Our target is Cmr5, a protein associated with the type III-B CRISPR module, here from Bacteroidaceae.

Target sequence: MKIKNEYIQKAVEALTQSAIVVNEGYNSVFKGYISGLGASIIQAGLLPSVILYENSPSSRDDKGKVIDAIVYMLVHQFQYTGLKDTSLSNYIISEHLNGNEYKLLLDINEALVAIKLALRMFNSQED

The binder is a nanobody, numbered sequentially along its chain rather than by an antibody scheme.

Starting sequence: QVQLQESGGGLVQAGGSLRLSCAASGGTSSNRILAWFRQAPGKAREFAAGIAIIVLTTDYEDSVKGRFTISRDNAKNTMYLQMNSLKPEDTAVYYCAAGDTRKASSLRNEEKYDYWGKGTQVTVSS

Structure prediction before any mutation:
């Protein structure tokens, strides 16, 4: 399946708005965080994975920034405007109750792919 | 650690305009909401304008709506407050603030902001 060019451009915005990318560079830990989230969703499921990342301790290079980038994509590319006033974890619960979690899962996976590709446009830096 | 520095304050005649800047330094932080609060002489500090930067949602105190515009330049890591049609009652010390929550509904809640600037004086003469 071909990823759309506009998804990659929106992911560049997501990386800068989340401060994963600063001055065209990023801490190399974010490669692992992004890949790790993808793997965790497969192994442990969407909701547990989002809860763990979303509630990681706040820091310069925390896992919560990956959730920020995903939320940016969901709101601004995929039009999930309900995320403006709720956490992603609570939104997942609500979509599950409404029978829409599978579509949300597909959109999150597409956002992750776009974010992963967009990150390759920037310079990896060790902390 | 994050440090916030305001600039652009000063004395202006009623009806005039000012643009405040808030520059963040001291490293990259998880600043997900940004706001301007103001404190007039003898009054409690109050919310003026805020932005939730991930969900791109702004909020304004009623008395400044249509006159003030908050914006952000990610490349410069700088927030701005454009203040037009200034009135004497806008006279206050203006503080920029940054917080960790993503939620737009938290913008007015002073306790959700972890980092604060030292403030810049805005004085509007009649």
């Amino acid at each position: 399946m071909k990823i759309k060019n506009e998804y990659i451009q929106k992911a560049v915005e997501a990386l800068t708005q989340s401060a994963i990318v600063v001055n065209e560079g990023y801490n190399s830990v974010f490669k692992g965080y992004i890949s790790g989230l993808g793997a965790s969703i497969i192994q442990a499921g969407l909701l547990p994975s989002v809860i763990l990342y979303e509630n990681s301790p706040s820091s310069r290079d925390d896992k919560g920034k990956v959730i920020d980038a995903i939320v940016y994509m969901l709101v601004h590319q995929f039009q999930y405007t309900g995320l403006k006033d709720t956490s992603l974890s609570n939104y997942i619960i609500s979509e599950h109750l409404n029978g829409n979690e599978y579509k949300l899962l597909l959109d999150i996976n597409e956002a992750l792919v776009a974010i992963k590709l967009a990150l390759r446009m920037f310079n990896s830096q060790e902390d | 650690q994050v440090q916030l520095q305001e600039s652009g304050g000063g004395l202006v005649q009623a009806g005039g305009s000012l643009r405040l800047s808030c520059a963040a330094s001291g490293g990259t932080s998880s600043n997900r909401i940004l706001a301007w609060f103001r404190q007039a002489p003898g009054k409690a500090r109050e919310f003026a304008a805020g932005i939730a930067i991930i969900v791109l949602t702004t909020d304004y105190e009623d008395s400044v709506k249509g006159r003030f515009t908050i914006s952000r330049d990610n490349a410069k890591n700088t927030m701005y407050l454009q203040m037009n049609s200034l009135k004497p009652e806008d006279t206050a010390v203006y503080y920029c603030a940054a917080g960790d929550t993503r939620k737009a509904s938290s913008l007015r809640n002073e306790e959700k902001y972890d980092y604060w600037g030292k403030g810049t004086q805005v004085t509007v003469s009649s």

The site combines helical target residues, including Ser18, Asp68, Val71, Tyr72 and His76, with stretches around Ser58 to Arg60 and Leu83 to Ser87. Every structure and binding effect here comes from computation, not experiment.

## Design 1: position 103

We begin in the nanobody's CDR3 with Lys103 to Leu. The lysine rests against the target's Asp85 and Thr86. Predicted affinity increases, and we keep the substitution.

Leucine touches the same residues, so this spot may need a nonpolar surface more than a charge. Next door, the binder's Arg102 trades salt bridges with target Glu54 and Asp68 for hydrogen bonds to the backbone of Leu83 and Thr86. Binder Thr28 also gains a backbone bond with target Arg60.

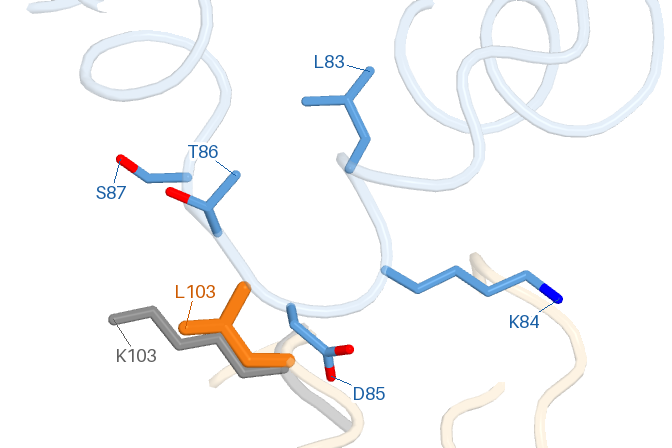
Lys103 to Leu beside target Lys84, Asp85 and Thr86, with the old side chain gray, the new one orange and the target blue. Here and below, any dashes link polar atoms that lie close in one sampled model; the text follows the consensus of the predictions, so the two can differ.

## Design 2: positions 56, 103 and 106

Now take Leu56 to Ile, Leu103 to Arg and Ser106 to Thr. Leu56, in CDR2, lies against target Tyr72 and His76, Leu103 meets Asp85 and Thr86, and Ser106 has no steady partner. Against the best design so far, predicted affinity decreases.

The substituted positions keep their contacts, but the backbone bonds just gained by Arg102 and Thr28 disappear. Restoring a long, positive side chain at 103 may be responsible, though it isn't tested alone.

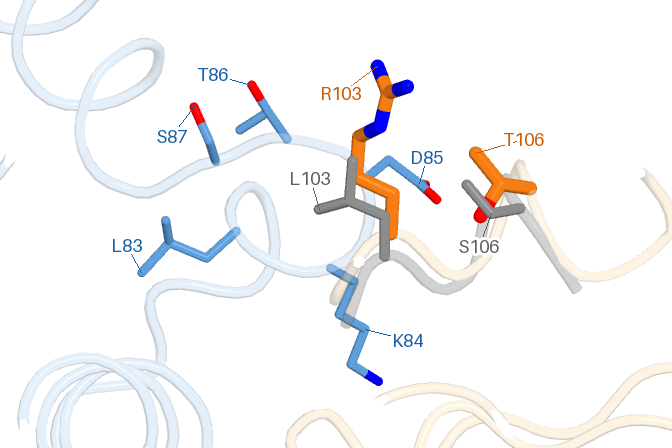
Leu103 to Arg and Ser106 to Thr, with target Leu83 through Ser87.

## Design 3: positions 29 and 30

In CDR1 we have Ser29 to Asp and Ser30 to Asn. Ser29 grazes target Ser58 through Arg60, while Ser30 hydrogen-bonds to Asp62 and the Ser59 backbone. Predicted affinity holds about steady, so neither is adopted.

Asp29 forms a salt bridge with target Lys65 and touches Ala19 and Arg60, but the bond to Asp62 is lost, as is Thr28's to Arg60. Gains and losses may simply cancel.

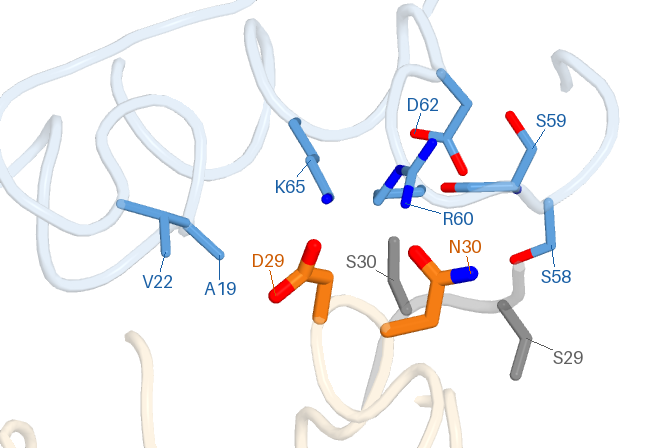
Ser29 to Asp and Ser30 to Asn near target Ser59, Arg60, Asp62 and Lys65.

## Design 4: positions 28, 32 and 54

Consider Thr28 to Glu, Arg32 to Gly and Ile54 to Lys. Thr28 bonds backbone to backbone with target Ser59 and Arg60, and Arg32 forms salt bridges with Asp62 and Asp68. Ile54, in CDR2, nestles among Ser18, Asp68, Val71 and Tyr72.

Predicted affinity falls sharply, and the nanobody can no longer be placed reliably. Removing salt bridges while putting a charge into a partly nonpolar site could explain it, but we can't divide the blame.

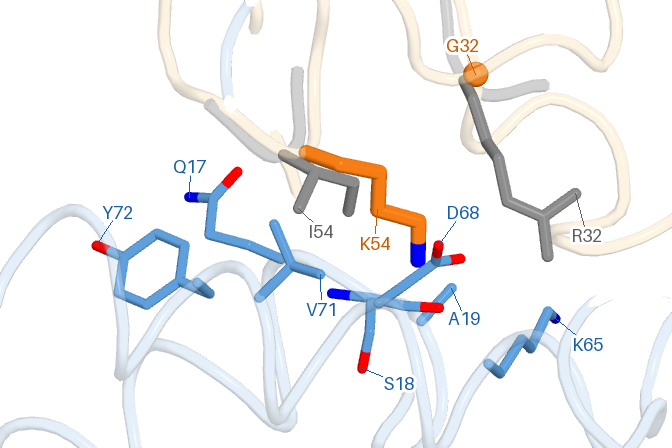
Ile54 to Lys and Arg32 to Gly, laid onto the earlier pose near target Asp68, Val71 and Tyr72.

## Design 5: positions 56, 100 and 103

Here come Leu56 to Tyr, Asp100 to Gly and Leu103 to Trp. The leucines contact target Tyr72 and His76, and Asp85 and Thr86, respectively; Asp100, in CDR3, hydrogen-bonds to Ser58. The result is a large decrease in predicted affinity.

Tyr56 loses Tyr72, Gly100 only brushes Ser58, and Trp103 shifts toward Ser87. Arg102 and Thr28 lose their backbone bonds. Perhaps the large rings disturb the fit.

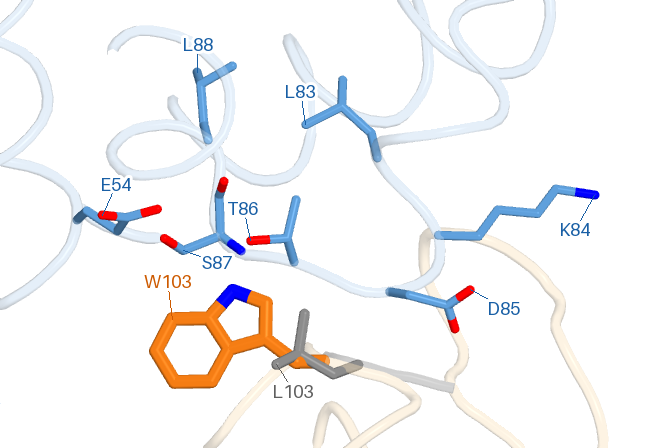
Leu103 to Trp beside target Asp85, Thr86 and Ser87.

## Design 6: position 54

What about Ile54 to Met alone? The isoleucine sits among target Ser18, Asp68, Val71 and Tyr72. Predicted affinity falls steeply.

Methionine reaches toward Gln17 and leaves Val71 and Tyr72, while binder Arg102 loses Val71 and its backbone bonds. Both side chains are hydrophobic, so isoleucine's compact, branched shape probably matters.

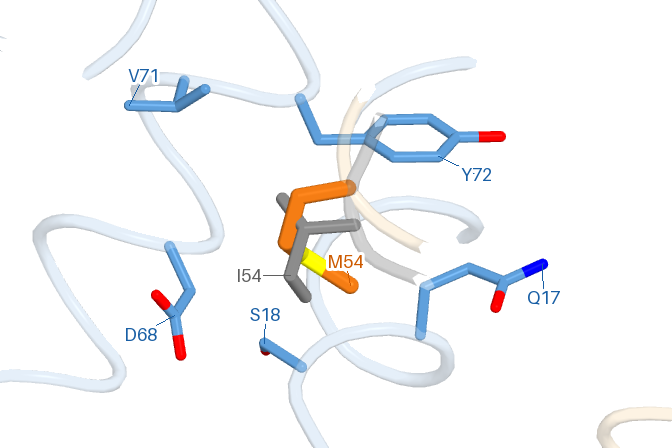
Ile54 to Met among target Gln17, Ser18, Asp68, Val71 and Tyr72.

## Design 7: positions 32, 54 and 103

This design combines Arg32 to Leu, Ile54 to Thr and Leu103 to Asn. Arg32 pairs with target Asp62 and Asp68, Ile54 fills the site by Val71 and Tyr72, and Leu103 covers Asp85 and Thr86. Predicted affinity decreases greatly.

No dependable binding arrangement emerges. Losing a charge and shrinking two nonpolar side chains plausibly removes too much at once.

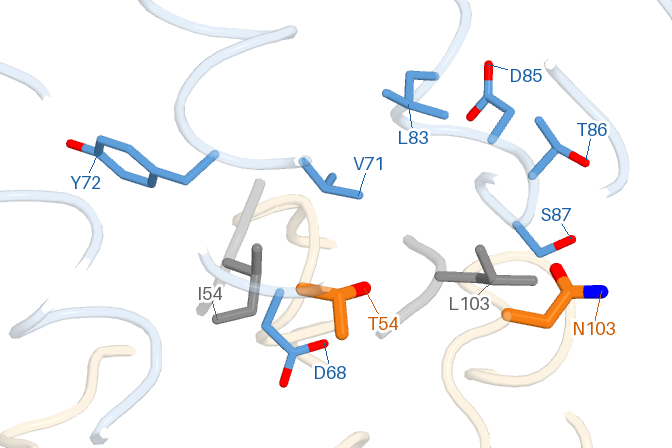
Ile54 to Thr and Leu103 to Asn, with target Val71, Tyr72, Asp85 and Thr86.

## Design 8: position 102

Next is Arg102 to Ile. The arginine leans on target Val71 and hydrogen-bonds to the backbone of Leu83 and Thr86. We see a large fall in predicted affinity.

Isoleucine still touches Val71, but its side chain cannot donate hydrogen bonds, which likely accounts for the loss. The Thr28 and Asp100 bonds to the target vanish too.

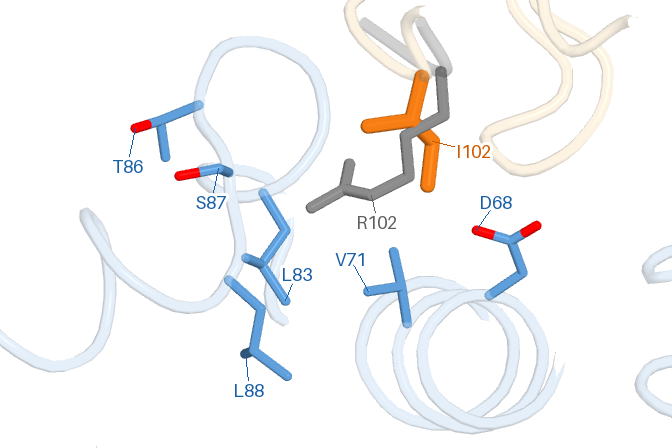
Arg102 to Ile near target Val71, Leu83 and Thr86.

## Design 9: positions 55, 100 and 104

Now we try Val55 to Trp, Asp100 to Asn and Ala104 to Asn. Val55, in CDR2, touches target Lys84, Asp100 bonds to Ser58, and Ala104, in CDR3, pairs its backbone with Lys84's. Predicted affinity falls.

Trp55 stays on Lys84, Asn100 hardly meets Ser58, and Asn104 bonds to the Thr86 backbone instead of Lys84. Arg102 lets go of Val71 and Leu83. The added bulk may displace CDR3.

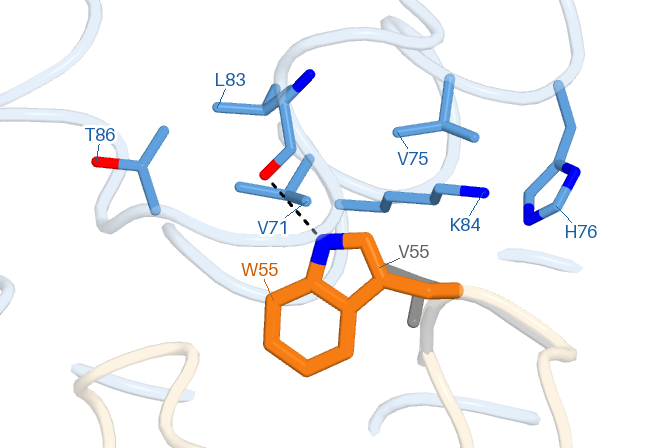
Val55 to Trp near target Val75, His76 and Lys84.

## Design 10: positions 30, 32 and 56

Take Ser30 to Arg, Arg32 to Lys and Leu56 to Glu. Ser30 bonds to target Ser59 and Asp62, Arg32 pairs with Asp62 and Asp68, and Leu56 lies on Tyr72 and His76. Predicted affinity rises, and all three substitutions carry forward.

Arg30 rests on Ser58 and Ser59, and Lys32 retains the Asp68 salt bridge. Glu56 keeps leucine's contacts while adding a hydrogen bond to Tyr72. That bond may help, but the credit belongs to the group.

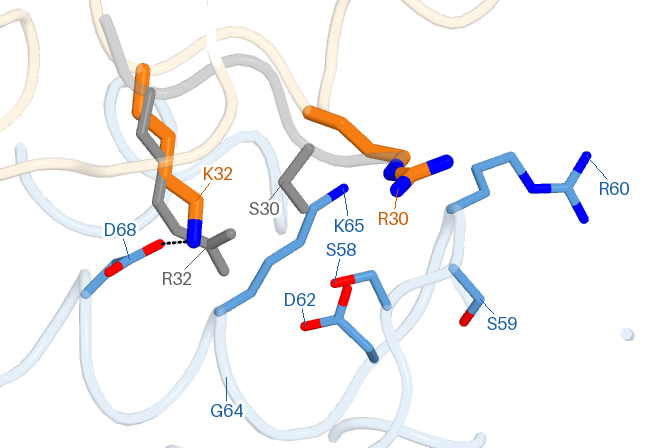
Ser30 to Arg and Arg32 to Lys near target Ser58, Ser59, Asp62 and Asp68.

## Design 11: position 55

Val55 to Thr changes a side chain that rests on target Lys84. Predicted affinity is essentially unchanged, and valine stays.

Threonine, similar in shape, keeps the contact, and binder Thr57 joins in. This position apparently tolerates a hydroxyl.

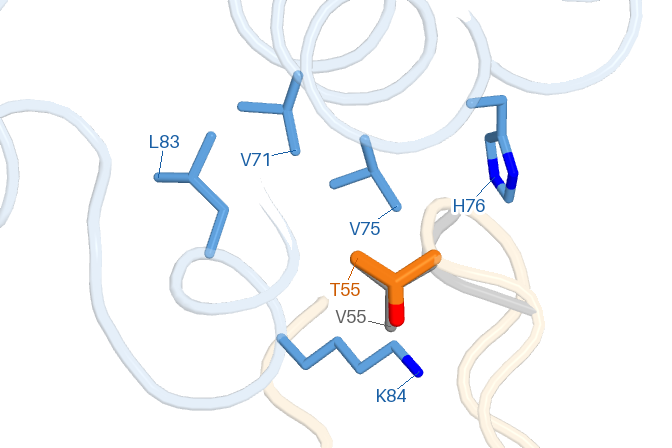
Val55 to Thr near target His76 and Lys84.

## Design 12: position 54

Now make Ile54 to Thr by itself, where isoleucine contacts target Ser18, Asp68, Val71 and Tyr72. Predicted affinity decreases sharply.

Threonine loses Ser18 but keeps the rest. It is branched, yet smaller and more polar, so this site seems to need nonpolar volume as well as shape.

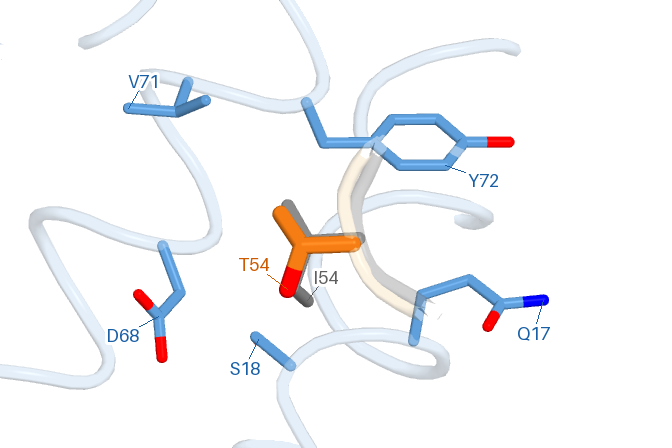
Ile54 to Thr among target Ser18, Asp68, Val71 and Tyr72.

## Design 13: positions 31 and 100

We pair Asn31 to Phe with Asp100 to Leu. Asn31, in CDR1, has no lasting target contact, and Asp100 hydrogen-bonds to target Ser58. Predicted affinity increases, making this the best design so far.

Phe31 finds no steady partner either, and Leu100 only skims Ser58. The contacts don't explain the gain.

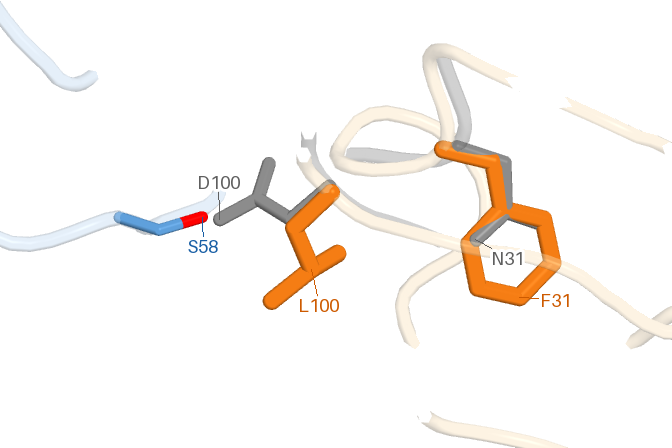
Asp100 to Leu and Asn31 to Phe, with target Ser58.

## Design 14: position 103

Here is Leu103 to Trp on its own, replacing the side chain against target Asp85 and Thr86. Predicted affinity falls a long way.

Tryptophan keeps both contacts, adds Ser87 and hydrogen-bonds to the Thr86 backbone. Extra contacts evidently don't guarantee a better fit. The ring may be too bulky, though the contacts themselves don't show why.

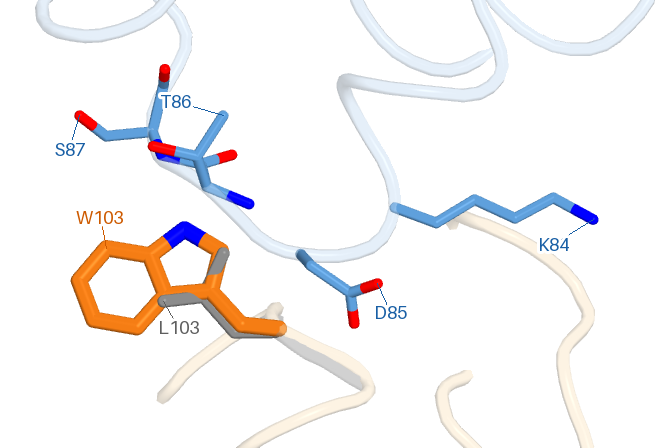
Leu103 to Trp against target Lys84 through Ser87.

## Design 15: positions 29 and 100

Consider Ser29 to Gly with Leu100 to Phe. The backbone of Ser29 now bonds to target Lys65, and Leu100 lightly touches Ser58. The decrease in predicted affinity is large.

Neither new residue holds a steady contact, and binder Arg30 leaves Ser58 and Ser59. Glycine may loosen CDR1, or phenylalanine may crowd it.

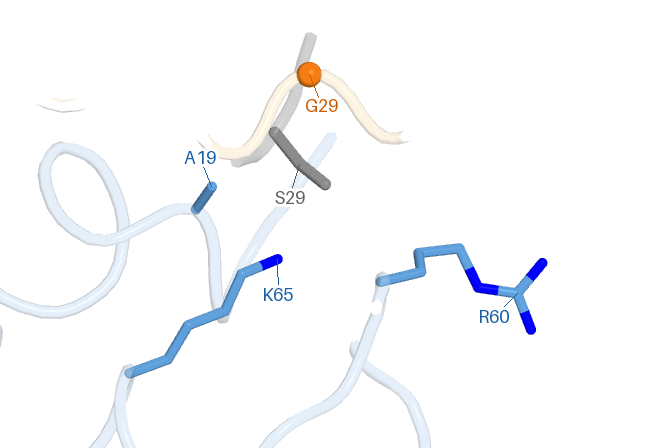
Ser29 to Gly near target Ala19, Arg60 and Lys65.

## What this target wants

The overall best is design 13, carrying Arg30, Phe31, Lys32, Glu56, Leu100 and Leu103. Its modelled interface is confident, and its predicted affinity is far above the start.

Final sequence: QVQLQESGGGLVQAGGSLRLSCAASGGTSRFKILAWFRQAPGKAREFAAGIAIIVETTDYEDSVKGRFTISRDNAKNTMYLQMNSLKPEDTAVYYCAAGLTRLASSLRNEEKYDYWGKGTQVTVSS

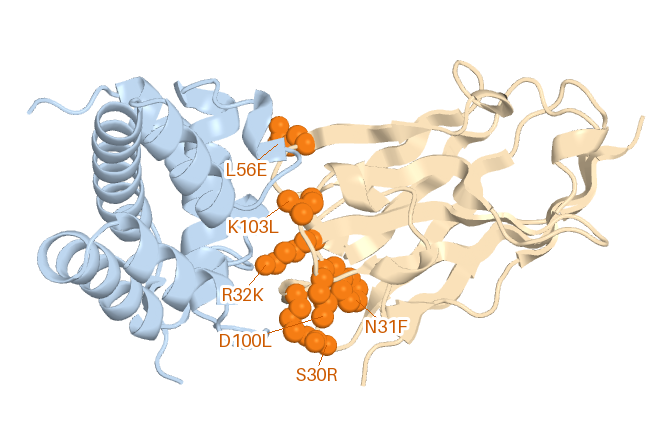
The final complex, with the target pale blue, the binder pale orange and side chains that differ from the start as orange spheres.

The predictions favor a binder with branched, nonpolar Ile54 against the target's Val71 and Tyr72, Arg102 donating hydrogen bonds to the Leu83 and Thr86 backbone, and a medium-sized nonpolar Leu103 over Asp85 and Thr86. The backbones of binder Ala104 and Ser105 complete that grip, and position 55 accepts valine or threonine.

Less certainly, because they were tested in groups, the predictions favor Arg30 by target Ser58 and Ser59, a positive residue at 32 facing Asp68, Glu56 bonding to Tyr72 and Gln17, and Phe31 together with Leu100. They argue against methionine or threonine at 54, a hydrogen-bond-free side chain such as isoleucine at 102, and tryptophan at 103, however many contacts it adds.